# Binding an Hpt domain from Nitratireductor

The target is an Hpt (histidine phosphotransfer) domain-containing protein from Nitratireductor. The site is a mostly helical surface where hydrophobic and charged side chains lie together, and an 86-residue minibinder meets it mainly through its first two helices.

Target sequence: MEHLTRQTLGDKALATEVLKLFQTQTLGLVDRMEAADIRNRRELAHALVGSARGIGAFRVAECAARIEKGETGPGEIMHLSSLIDEVHEFISSLS

Starting binder: SAREELERAFRRGGLRRLIINFLRFPVVIRRSDGEENSEEEERENRLLARIFRRLGRDHPEVYEALAAEAAEDPELAELFARIFDD

All structures and binding outcomes here are computed, and none has been checked by experiment. Each variant mutates the best binder so far, called the parent, and is compared with it.

## 1. S32V

Problem: What is the verdict on S32V, in helix 1?

Solution: Favourable: predicted binding improves. Serine touches the target's N40, while valine also reaches its L44. A small hydrophobic group probably suits that leucine better than a hydroxyl does. This variant becomes the parent.

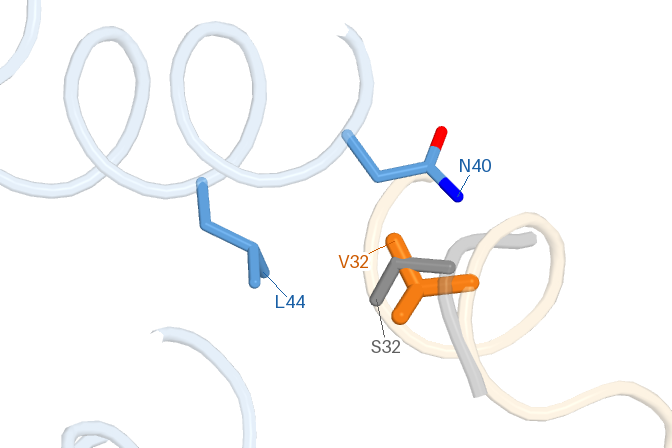
S32V with target N40 and L44, showing the old side chain in gray, the new one in orange and target residues in blue. In every panel, a dashed line is a polar contact in that particular model; the text follows the consensus of the predictions, so the two can differ.

## 2. R11M

Problem: How does R11M, in helix 1, change affinity?

Solution: It is predicted to lower it. Arginine only grazes the target's L9, and methionine has no lasting contact. So small a difference does not explain the loss. The parent stays.

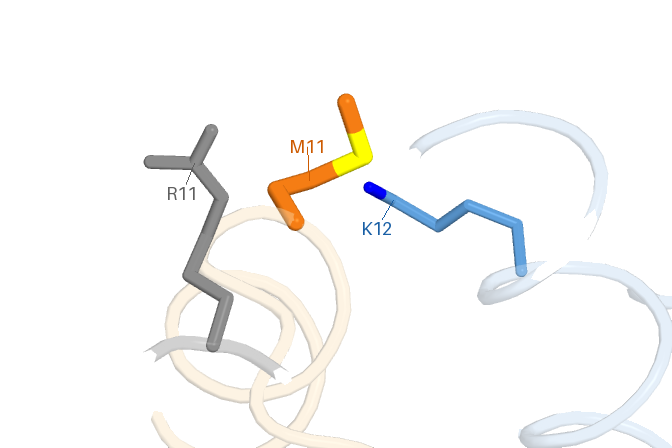
R11M near target K12, with the old binder superimposed on the new pose.

## 3. F22E

Problem: Is F22E, in helix 1, expected to enhance or reduce affinity?

Solution: It is expected to reduce it. Phenylalanine nestles among the target's V18, L21, F22, S51 and I55. Glutamate keeps V18, S51 and a backbone hydrogen bond with target Q25, but loses the rest. A new hydrogen bond to S51 apparently cannot repay putting a charge in this oily pocket. The parent stays.

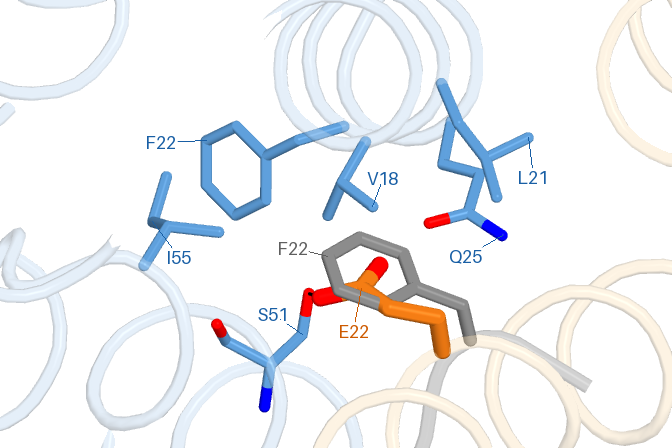
F22E with target V18, L21, F22, Q25, S51 and I55.

## 4. V28Y

Problem: Say we put V28Y into helix 1. Gain, loss or no real change?

Solution: A predicted loss. Valine rests against the target's E43 and L44, whereas tyrosine trades L44 for A47. Binder L15, F22 and F25 also lose hydrophobic contacts, suggesting that the bulky ring disturbs the seating of the helix. The parent stays.

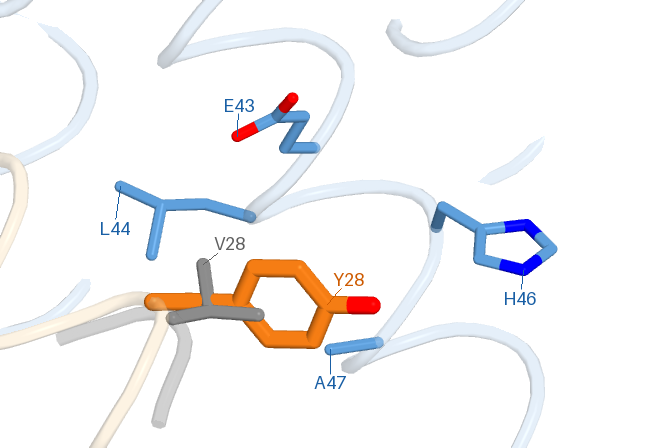
V28Y with target E43, L44, H46 and A47.

## 5. I29W, D33E, E36W

Problem: Evaluate I29W and D33E in helix 1, together with E36W in the following loop.

Solution: Predicted affinity decreases. Tryptophan at 29 adds the target's L29 and L44 to isoleucine's contact with target R32. Either acid at 33 forms a salt bridge with R32, and neither residue at 36 engages the target. These contacts do not explain the decline, and no single mutation can be blamed. The parent stays.

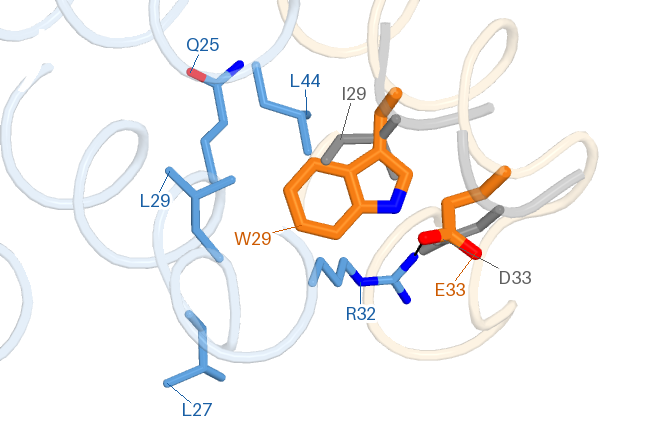
I29W and D33E with target Q25, L27, L29, R32 and L44.

## 6. R11Q, P26Q, R31K

Problem: What is the verdict on R11Q, P26Q and R31K, all in helix 1?

Solution: Favourable, with stronger predicted binding. Their contacts hardly change: positions 11 and 26 still brush the target's L9 and Q25 respectively, and lysine keeps arginine's salt bridge to target E43. Removing proline may steady the helix, but its contribution is not isolated. All three mutations carry forward.

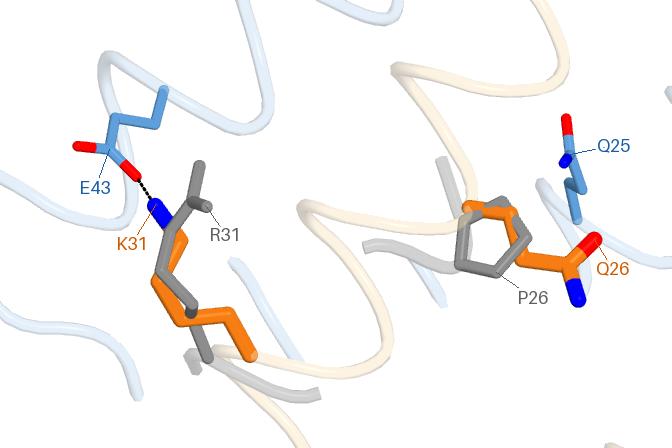
R31K and P26Q with target Q25 and E43.

## 7. N21Q, R50K, H59G

Problem: How do N21Q in helix 1, R50K in helix 2 and H59G in the next loop change affinity?

Solution: The prediction is that they lower it. Glutamine loses asparagine's hydrogen bond to the backbone of target G50, while lysine preserves the salt bridge to target E17. Glycine gives up histidine's contacts with target L9 and D11, including a hydrogen bond. Losses at 21 or 59 could be responsible. The parent stays.

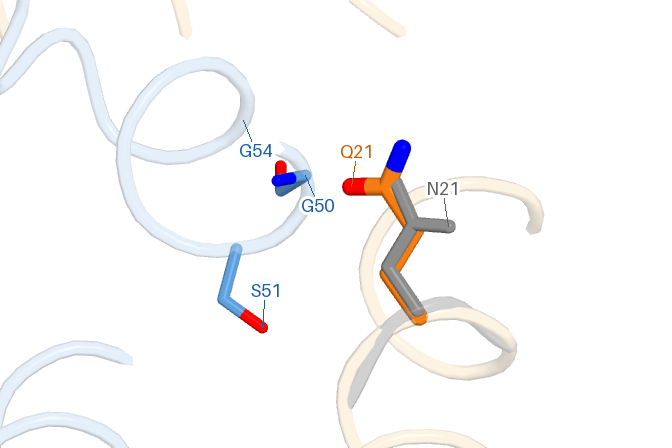
N21Q with target G50, S51 and G54.

## 8. F25L

Problem: Is F25L, in helix 1, expected to enhance or reduce affinity?

Solution: It is expected to do neither. Phenylalanine spans the target's Q25, T26, L29, A47, L48 and S51, while leucine keeps only Q25 and A47. New hydrogen bonds from binder N21 and Q26 to target S51 and Q25 may compensate. The parent stays.

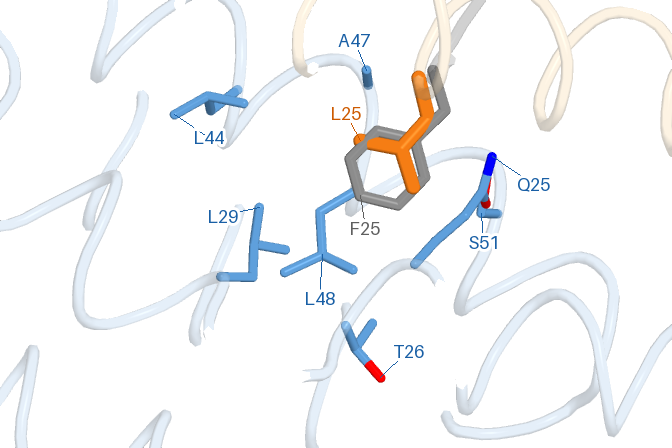
F25L with target Q25, T26, L29, L44, A47, L48 and S51.

## 9. R12D, F22H, E40G

Problem: Say we combine R12D and F22H in helix 1 with E40G in helix 2. Gain, loss or no real change?

Solution: No real change is predicted. Histidine retains phenylalanine's contacts except target I55, so a largely neutral ring seems to suit this pocket better than glutamate. Position 12 loses a faint touch on target L9, and position 40 its salt bridge to target R32, at no evident net cost. The parent stays.

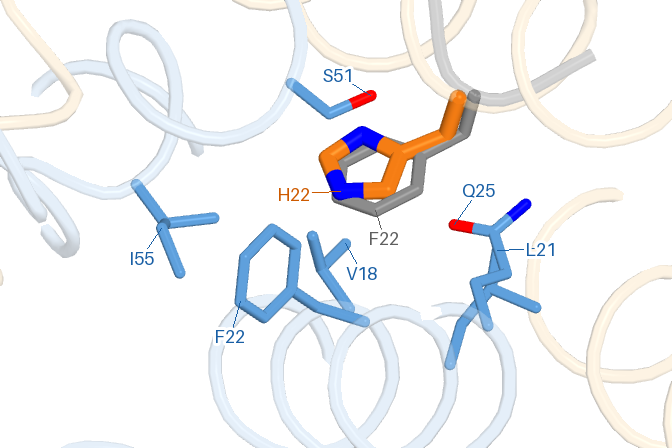
F22H with target V18, L21, F22, Q25, S51 and I55.

## 10. Q11E

Problem: Evaluate the effect of Q11E, in helix 1.

Solution: There is no discernible effect on predicted affinity. Both side chains just skim the target's L9, so the added charge probably lies too far out to matter. The parent stays.

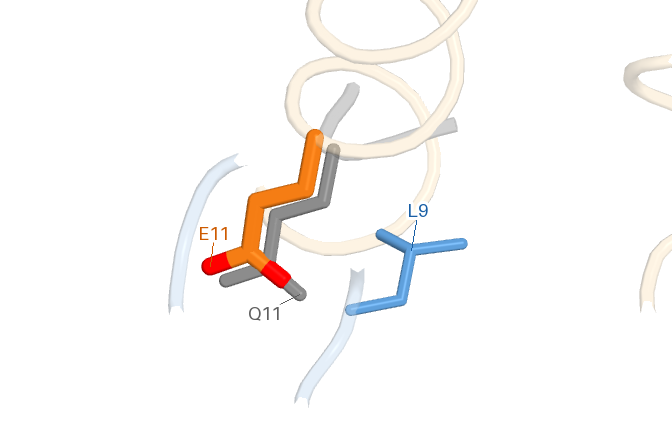
Q11E with target L9.

## 11. G14Q

Problem: What is the verdict on G14Q, in helix 1?

Solution: Favourable: modelled binding improves. Both residues make only glancing contact with the target's Q7. Glutamine favours a helix more than glycine does, so the benefit may be a firmer helix. Elsewhere, binder Q26 gains a hydrogen bond to target Q25, while binder I51 loses target L14. This variant becomes the parent.

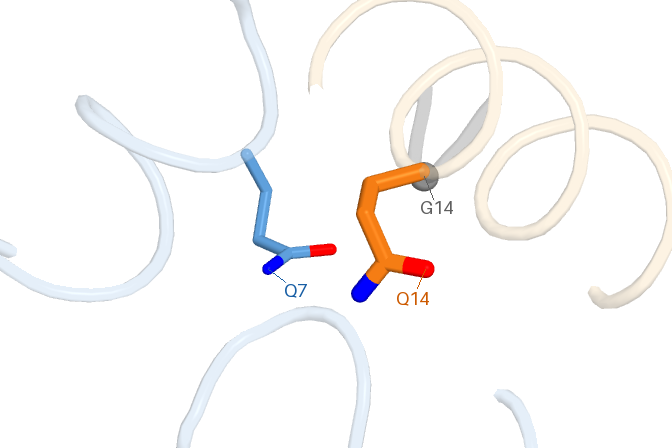
G14Q with target Q7.

## 12. I29Q

Problem: How does I29Q, in helix 1, change affinity?

Solution: It is predicted to leave it about the same. Isoleucine leans on the target's Q25, whereas glutamine hydrogen-bonds to that residue's backbone and to target R32. Binder Q26 and K31 lose their polar links to the target, so gains and losses may cancel. The parent stays.

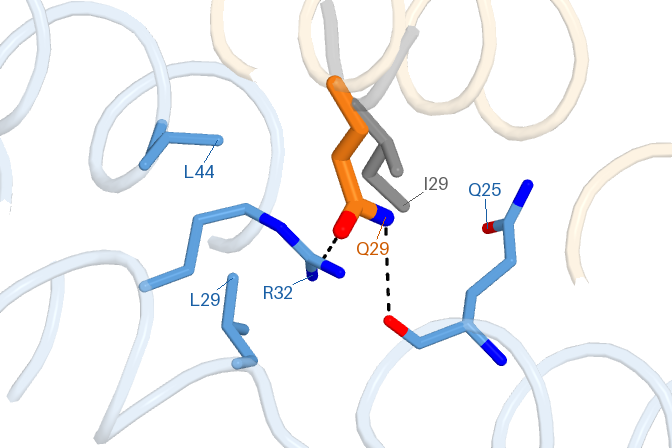
I29Q with target Q25, L29, R32 and L44.

## 13. L55Y

Problem: Is L55Y, in helix 2, expected to enhance or reduce affinity?

Solution: It is expected to reduce it sharply. Leucine scarcely reaches the target's L14, while tyrosine presses against L14 and hydrogen-bonds to target D11. However, binder L15 loses target T8 and L9. The larger ring may crowd this end of the interface and displace helix 1. The parent stays.

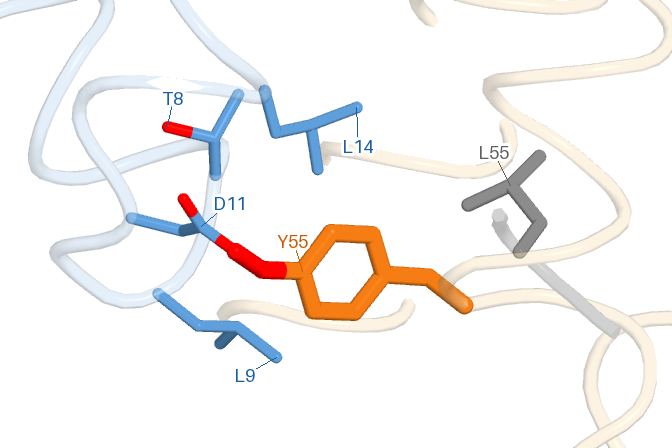
L55Y with target T8, L9, D11 and L14.

## 14. Q26Y

Problem: Say we put Q26Y into helix 1. Gain, loss or no real change?

Solution: No real change in predicted binding. Glutamine's hydrogen bond to the target's Q25 gives way to a light touch from tyrosine, suggesting that the bond is dispensable. The parent stays.

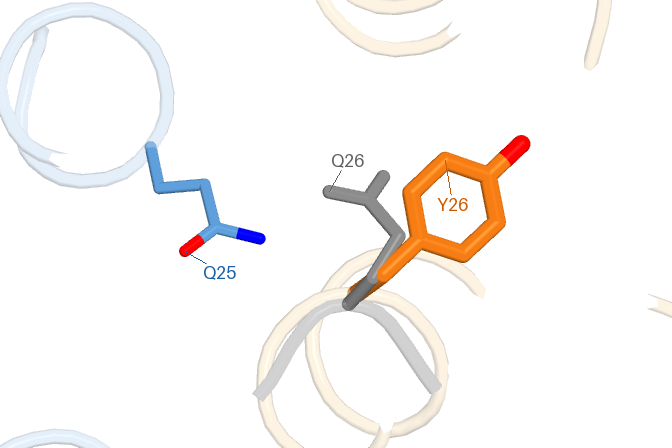
Q26Y with target Q25.

## 15. S1G, E44A, L47I

Problem: Evaluate S1G at the N-terminus, together with E44A and L47I in helix 2.

Solution: Predicted affinity increases. Position 1 stays clear of the target. Glutamate at 44 lies against target T24, while alanine only brushes T24 and L21. Isoleucine at 47 keeps leucine's contacts with target K20 and L21 but drops T24. Removing a charge near L21 may help, though no mutation can be credited alone. All three carry forward.

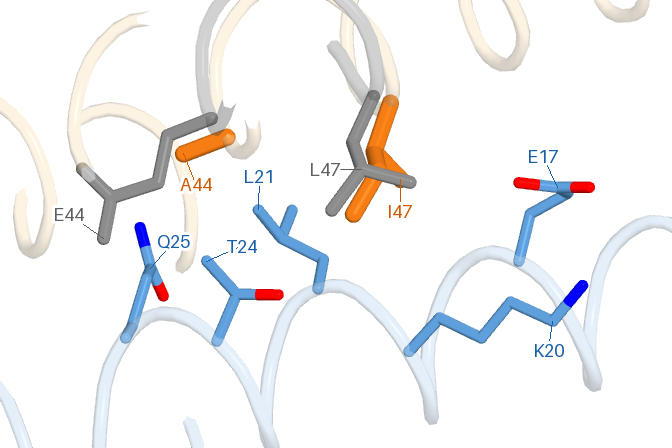
L47I and E44A with target E17, K20, L21, T24 and Q25.

## 16. R12N, R54H, H59N

Problem: What is the verdict on R12N in helix 1, R54H in helix 2 and H59N in the next loop?

Solution: Neutral, with predicted binding about the same. Position 12 still grazes the target's L9. Histidine at 54 keeps target L14 and replaces arginine's salt bridge to target D11 with a hydrogen bond. Asparagine at 59 loses D11 and only skims L9. One polar partner for D11 may be enough. The parent stays.

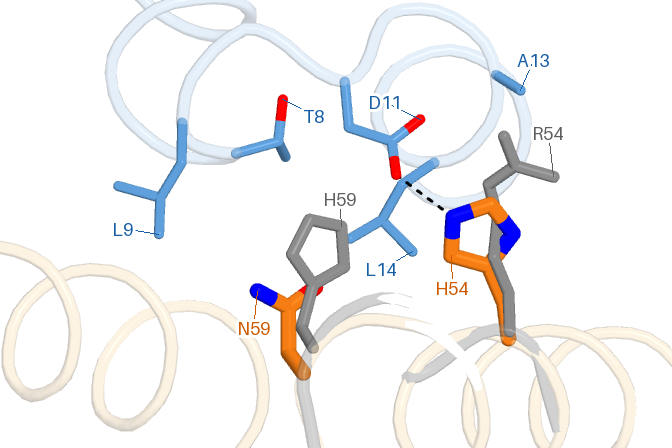
R54H and H59N with target T8, L9, D11, A13 and L14.

## 17. L15F, Q26D, V28I

Problem: How do L15F, Q26D and V28I, all in helix 1, change affinity?

Solution: They lower it in the prediction. Position 15 still meets target T8, L9 and L14, and position 28 still meets target E43 and L44. Aspartate loses the hydrogen bond to target Q25, but Q26Y does so without penalty. Extra bulk at 15 or 28, or aspartate's weak helix preference, could be the cause. The parent stays.

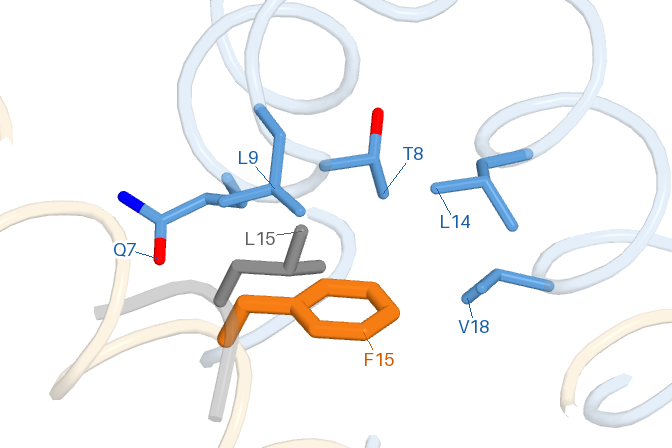
L15F with target Q7, T8, L9, L14 and V18.

## 18. F84E

Problem: Is F84E, in helix 4, expected to enhance or reduce affinity?

Solution: It is expected to enhance it. Neither residue has a lasting target contact, so the interface does not explain the gain. An effect on the binder's own fold or charge is possible. This variant becomes the parent.

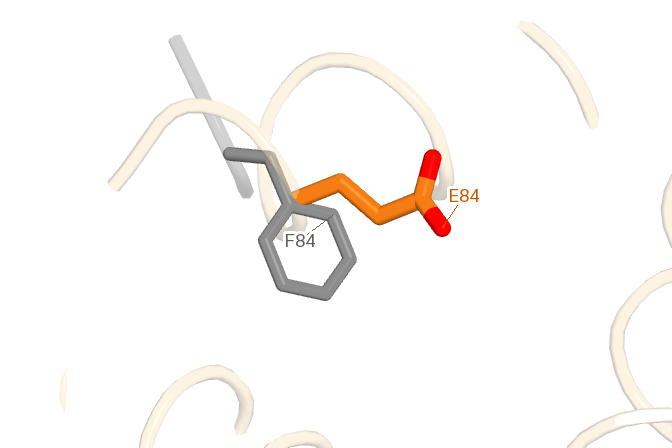
F84E, with no target residue near enough to be drawn.

## The best design

The last variant is the best overall, carrying S1G, R11Q, G14Q, P26Q, R31K, S32V, E44A, L47I and F84E. It is predicted to bind far better than the starting design, and its interface is modelled with confidence.

Final binder: GAREELERAFQRGQLRRLIINFLRFQVVIRKVDGEENSEEEERANRILARIFRRLGRDHPEVYEALAAEAAEDPELAELFARIEDD

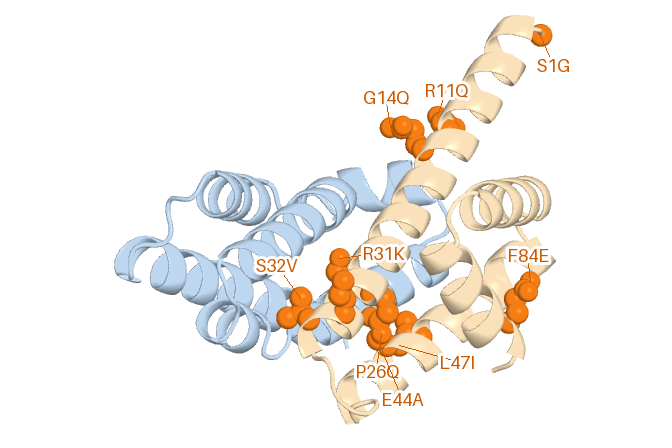
The final complex, with the target pale blue, the binder pale orange and side chains that differ from the start as orange spheres.

## What this target wants

The predictions favour a hydrophobic face on helix 1, formed by binder L15, L18, F22, F25, V28 and V32. Position 22 suits a neutral ring, while 25 accepts phenylalanine or leucine. Valines at 28 and 32 fit well against target L44. On helix 2, binder I47, L48 and I51 cover the patch around target L14, V18 and L21.

Around the rim, the best model pairs opposite charges: binder K31 with target E43, D33 with target R32, R50 with target E17 and R54 with target D11. Some of these links appear expendable, and binder positions 26 and 29 tolerate both polar and less polar side chains. Glutamine is preferred to glycine at 14, and glutamate to phenylalanine at 84, although neither grips the target.

The predictions argue against glutamate at binder position 22, methionine at 11, and tyrosine at 28 or especially 55. Added contacts from a larger side chain are no assurance of better predicted binding, particularly when neighbouring residues lose theirs.